Target, an ACT domain-containing protein from Acidihalobacter: MNHELQIIARPQTGALERILRTLRVRGFEVQRMHADFDTARERFHLGVWLQGERAPDVLERQLLRLAEVETVLAVHASTRSAAV

Starting minibinder: MRILRIDYDPKNKVYTLTVRVEEDDRPDGAIIIRISDGRITIDYYAPSGASDVAYRVLARISRKL

A model of the two together, with the target as the first chain:
């Protein structure tokens, strides 16, 4: 199964590493990643395409427990189609 | 890991670094890093999923930012 998550976090040292580790520990494989560190706005935006057999709702809760993570949004296929 | 290419776009003032990720001399994917004033982006793509080597490389790059 494929999942797309959009994550907004503070650009603190180690934030990307902690997010990536959480993905691996929860059994999701990263197929694609886009990380955007905006120093002027003090924002870290991370888009990940994941492959895994589990539903991502537990993963989303675990990501929100990270001190740096402010927002986790799941992108659904219908949402992407509606944007057309 | 191996840096394949460093490019500079003087119109937009963007450096682009293309990095190859390898495991046991096999390519595992590419990381593209774009650096401009006040903004850094990292892109990674591996259709079969990221290996442990790619994961460590991505983590190491993010610590240097």
């Amino acid at each position: 199964m494929n999942h797309e998550l959009q994550i907004i976090a503070r650009p603190q040292t180690g934030a990307l590493e902690r997010i990536l580790r959480t993905l691996r520990v929860r059994g999701f494989e990263v197929q694609r990643m886009h990380a955007d560190f905006d120093t002027a706005r003090e924002r870290f935006h991370l888009g990940v395409w994941l492959q895994g057999e589990r539903a991502p709702d537990v993963l989303e809760r675990q990501l929100l427990r990270l001190a740096e993570v402010e927002t986790v949004l799941a992108v659904h296929a219908s949402t992407r189609s509606a944007a057309v | 890991m191996r840096i394949l290419r460093i490019d500079y776009d003087p119109k937009n003032k963007v450096y682009t670094l293309t990095v190859r990720v390898e495991e046991d001399d096999r390519p595992d994917g590419a990381i593209i890093i774009r650096i401009s004033d006040g903004r850094i982006t990292i892109d990674y793509y591996a259709p079969s999923g990221a290996s442990d080597v790619a994961y460590r490389v991505l983590a190491r790059i993010s610590r240097k930012l």

All structures and effects on binding were computed, not measured.

## Trial 1: Y55Q, L65F

The Y55Q/L65F mutant roughly preserved predicted binding. Binder Tyr55 had rested against target Leu20 and Arg24, whereas glutamine only grazed Glu29 and Val30. Binder Phe65 met target Phe37, as leucine had. Contacts gained and lost elsewhere may have balanced out. The starting design remained the baseline.

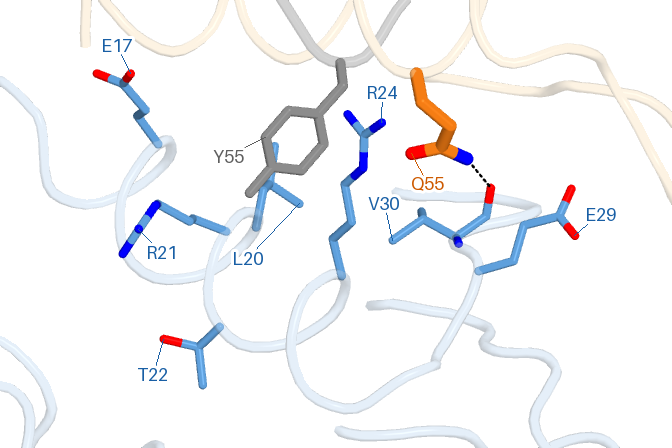
Y55Q near target Leu20, Arg24, Glu29 and Val30, with the old side chain gray, the new one orange and target residues blue. Only one of the repeated predictions is pictured each time, with dashes for its possible hydrogen bonds; the text counts only contacts that most of the models share.

## Trial 2: A46H, A50H

For A46H with A50H, predicted binding moved in neither direction. Binder His46 kept the backbone hydrogen bond to target Gln31, which needs no particular side chain. In the adjoining loop, His50 lay against target Glu29, whereas alanine had engaged Val30. Neither substitution was kept.

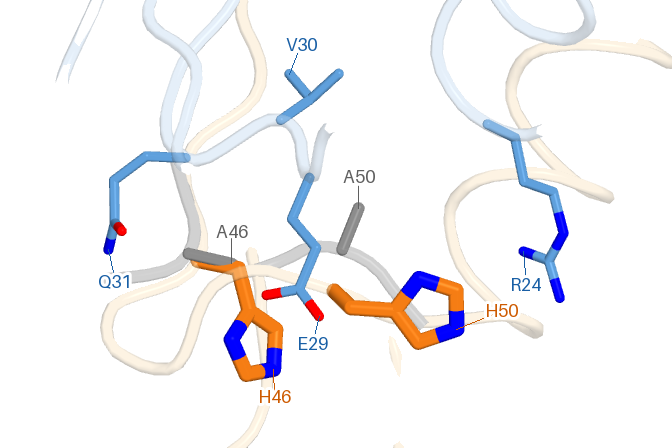
A46H and A50H beside target Glu29, Val30 and Gln31.

## Trial 3: Y45V, L58F

According to the prediction, Y45V with L58F made the binder far worse at holding the target. Binder Tyr45 had touched target Arg32, and Leu58 the hydrophobic target pair Leu20 and Met33. The variant could not be placed reliably, leaving the cause unclear.

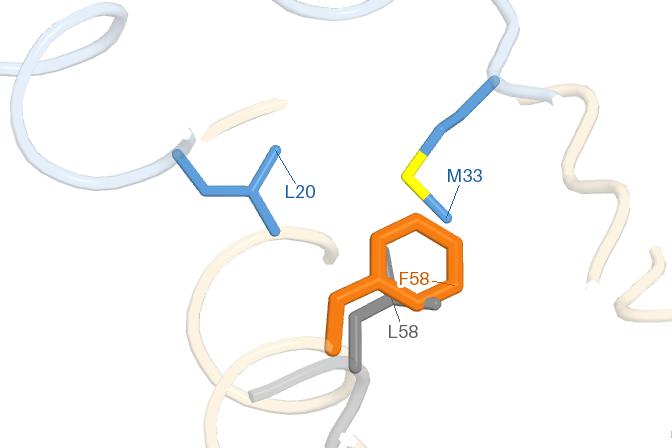
L58F with target Leu20 and Met33.

## Trial 4: G38K, D43Y

Following G38K and D43Y, predicted binding was reduced. Binder loop residue 38 kept its backbone bond to target Thr39. On the binder's fourth strand, Tyr43 still touched target His34 but lacked aspartate's hydrogen bond to it, a plausible source of the decline.

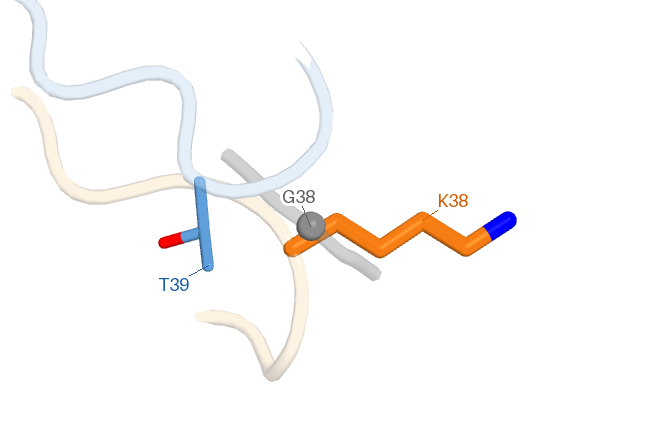
G38K beside target Thr39.

## Trial 5: Y45E, S62A

The Y45E/S62A mutant showed greatly enhanced predicted binding and became the baseline. In the binder helix, Ser62 had touched target Leu16; alanine met both Leu16 and Glu17, perhaps suiting this partly nonpolar spot better. Binder Glu45 only brushed target Arg32, where tyrosine had packed, though their opposite charges may have helped. Binder Tyr44 also gained contacts with target Val30, Arg32 and Met33. Neither substitution could be credited alone.

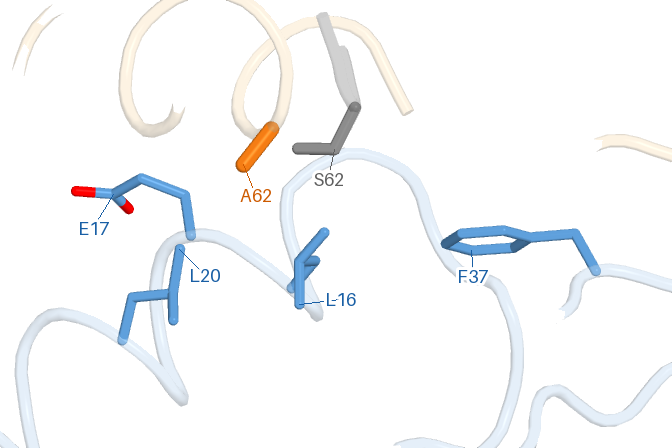
S62A among target Leu16, Glu17, Leu20 and Phe37.

## Trial 6: P47A, L65F

With P47A and L65F, predicted binding went sharply downward. Binder Pro47 had grazed target Gln31, alanine made no lasting contact, and Phe65 still met target Phe37. Binder Tyr44 lost its packing against target Arg32 and Met33. Since L65F had been tolerated alongside Y55Q, losing proline's rigidity in the loop seemed the likelier cause.

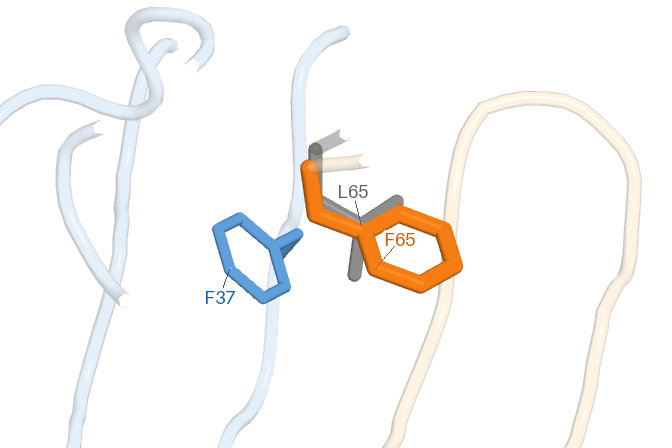
L65F beside target Phe37.

## Trial 7: P47R, R63T

P47R with R63T was predicted to make the binder worse at holding the target. Binder Arg47 found no stable partner, and Thr63 scarcely reached target Glu17, against which the longer, positive Arg63 had rested. Binder Tyr44 lost the same contacts as in trial 6, again suggesting a structural role for the proline.

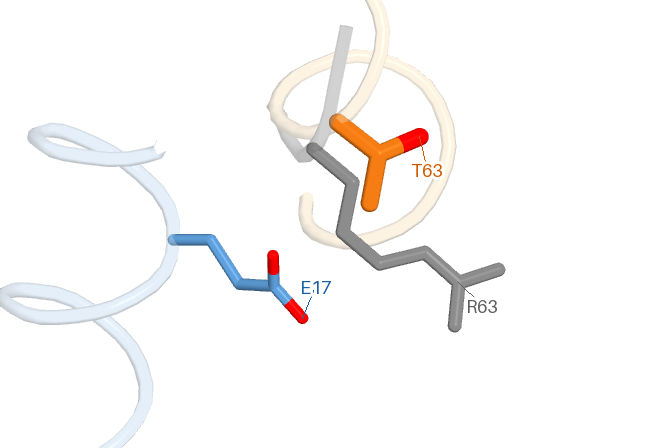
R63T beside target Glu17.

## Trial 8: L58F, A62E

After L58F and A62E, modelled binding was greatly reduced. Binder Phe58 retained contact with target Leu20 and Met33, and Glu62 added hydrogen bonds to the target backbone from Gly14 to Glu17. However, binder Tyr44 lost its packing on the target strand. The larger helix residues may have disturbed the neighboring fit.

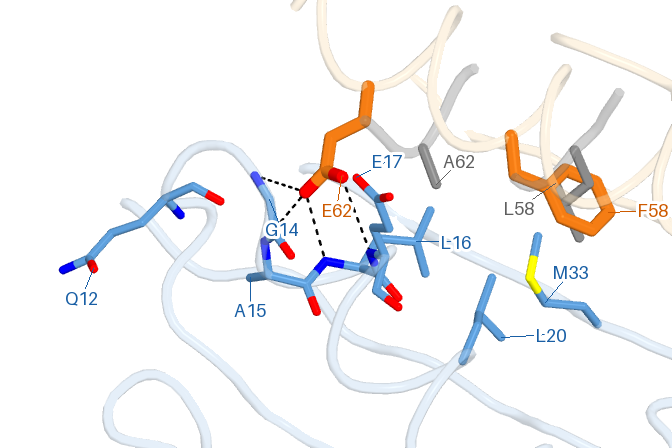
L58F and A62E with target Gly14 through Glu17, Leu20 and Met33.

## Trial 9: L4V, A59I

The L4V/A59I mutant had enhanced predicted binding and became the baseline. Binder Ala59 had hardly reached target Glu17, whereas isoleucine lay against Glu17, Leu20 and Arg21 on the target helix. Binder position 4 had no persistent target contact either way. Fuller packing between the helices was the likelier explanation, although A59I was not tested alone.

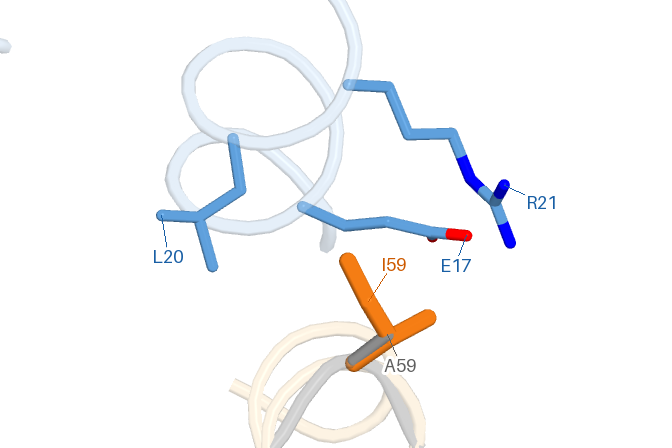
A59I with target Glu17, Leu20 and Arg21.

## Trial 10: I40Y, I59A

For I40Y with I59A, the predicted direction of binding was steeply downward. Binder Tyr40 kept the backbone bond to target Phe37 and added packing there, but binder Leu65 lost its own contact with that ring. Reverting to Ala59 also removed isoleucine's packing on the target helix. Either loss could have mattered.

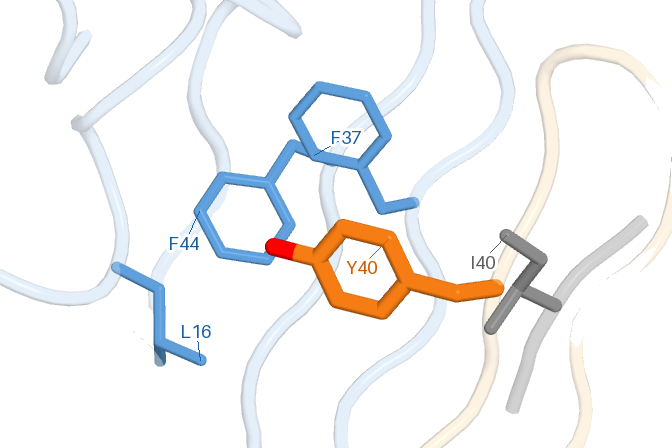
I40Y near target Leu16, Phe37 and Phe44.

## Trial 11: L58A, L65G

In the prediction, L58A with L65G left the binder far worse at holding the target. Binder Leu58 had covered target Leu20 and Met33, and Leu65 had met target Phe37. No dependable bound arrangement emerged, plausibly because so much hydrophobic surface was removed.

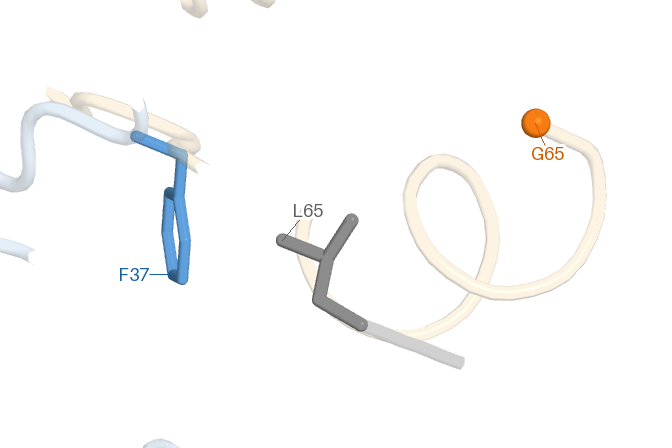
L65G, laid onto the baseline pose, beside target Phe37.

## Trial 12: D52S, A62L

Following D52S and A62L, computed binding was much reduced. Binder Ser52 could not replace aspartate's salt bridge to target Arg24. Binder Leu62 added contact with target Leu20, but Ile59 lost touch with target Arg21. Lost charge pairing, crowding or both may have been responsible.

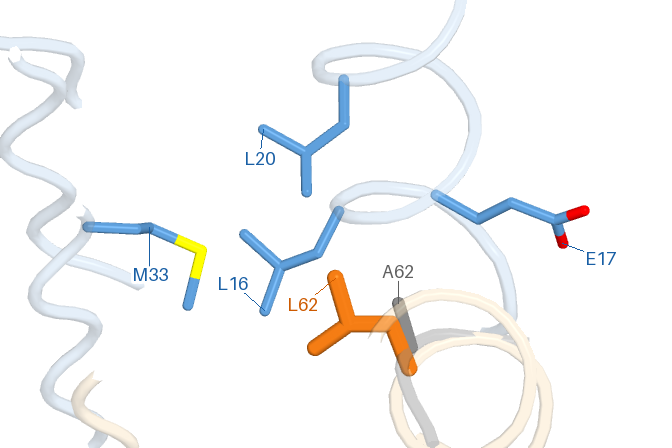
A62L among target Leu16, Glu17, Leu20 and Met33.

## Trial 13: I42Q, Y44D

The I42Q/Y44D mutant showed severely diminished predicted binding. Binder Ile42 and Tyr44 had both packed against target Met33 while forming backbone bonds to the target strand. The variant's placement was uncertain; polar and charged replacements probably suited this nonpolar patch poorly.

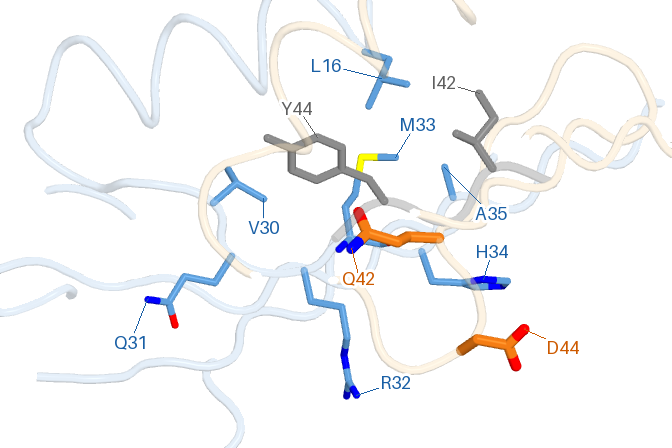
I42Q and Y44D, laid onto the baseline pose, along target Val30 through Ala35.

## Trial 14: G38L, R63I

With G38L and R63I, expected binding fell steeply. Binder Leu38 preserved the backbone bonds to target Thr39. Binder Ile63 still touched target Glu17 but lacked arginine's salt bridge, and Leu58 lost its packing on target Leu20 and Met33. These losses may have outweighed relief from the like charge of target Arg21.

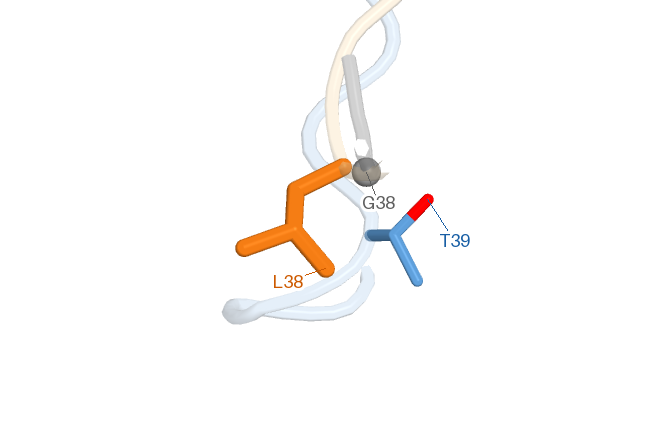
G38L beside target Thr39.

## Trial 15: E45D, A46V

According to the prediction, E45D with A46V made the binder far worse at holding the target. Binder Asp45 skimmed target Gln31 and Arg32 as glutamate had, and Val46 kept its backbone bond to target Gln31. Binder Asp43 lost packing against target His34, but the contacts did not explain so large a drop.

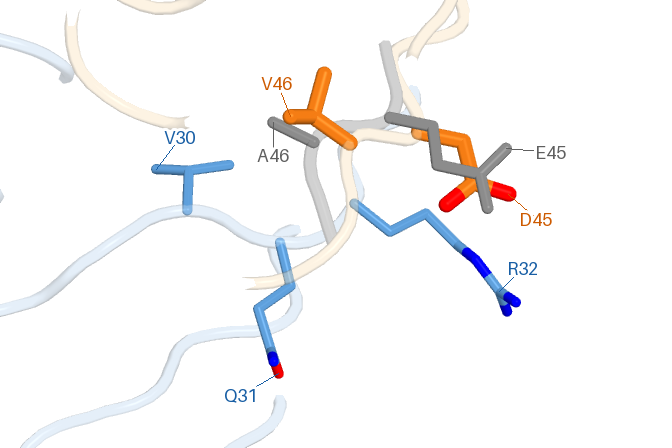
E45D and A46V near target Val30, Gln31 and Arg32.

## Trial 16: E45K, A62G

After E45K and A62G, predicted binding was greatly reduced. Binder Lys45 no longer brushed target Arg32, possibly through charge repulsion. Binder Gly62 only grazed target Leu16 and Glu17, where alanine had packed, and glycine may also have loosened the helix.

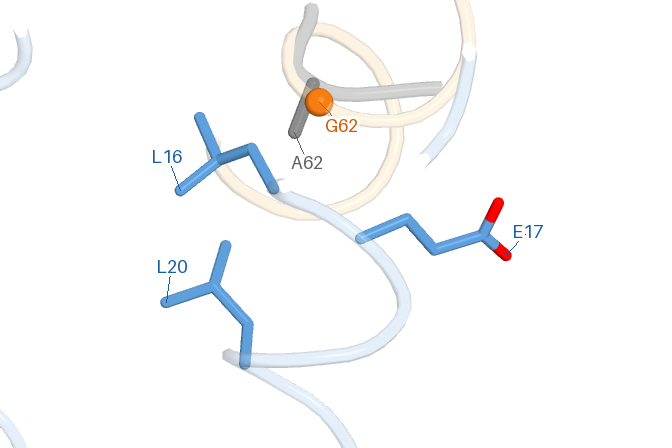
A62G with target Leu16, Glu17 and Leu20.

## Resulting design

The best design came from trial 9, carried L4V, Y45E, A59I and S62A, and was predicted to bind far better than the start.

Final sequence: MRIVRIDYDPKNKVYTLTVRVEEDDRPDGAIIIRISDGRITIDYEAPSGASDVAYRVLIRIARKL

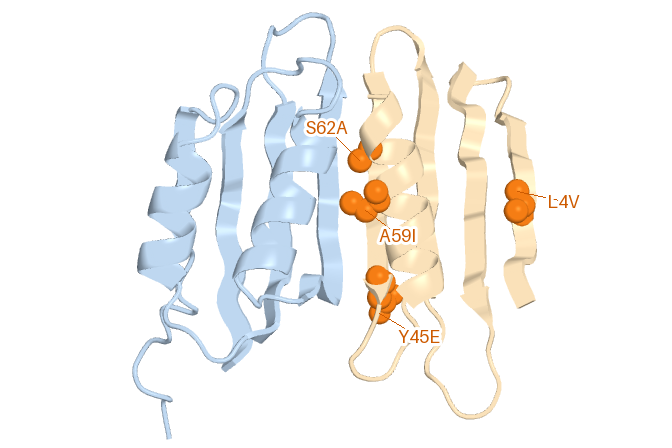
The final complex, with the target pale blue, the binder pale orange and side chains that differ from the start as orange spheres.

## What the target wants

The predictions favored a binder strand paired with the target's strand, with backbone bonds from binder positions 38, 40, 42, 44 and 46. Along it, Ile42 and Tyr44 supplied hydrophobic bulk against target Met33, Arg39 paired with target Asp36, and Asp43 hydrogen-bonded to target His34. Binder Glu45 and Pro47 appeared useful despite little direct contact.

On the binder helix and tail, the predictions favored aliphatic side chains at 58, 59 and 65, together covering target Leu20, Met33 and Phe37, and a small alanine at 62 against target Leu16. Acidic 52 and basic 63 flanked this patch, pairing with target Arg24 and Glu17.

Substitutions came in pairs, so individual preferences remained inferences. The predictions argued against trimming the hydrophobic residues or making them polar, breaking the helix's salt bridges, replacing Pro47, or placing phenylalanine at 58 or either glycine or a large residue at 62.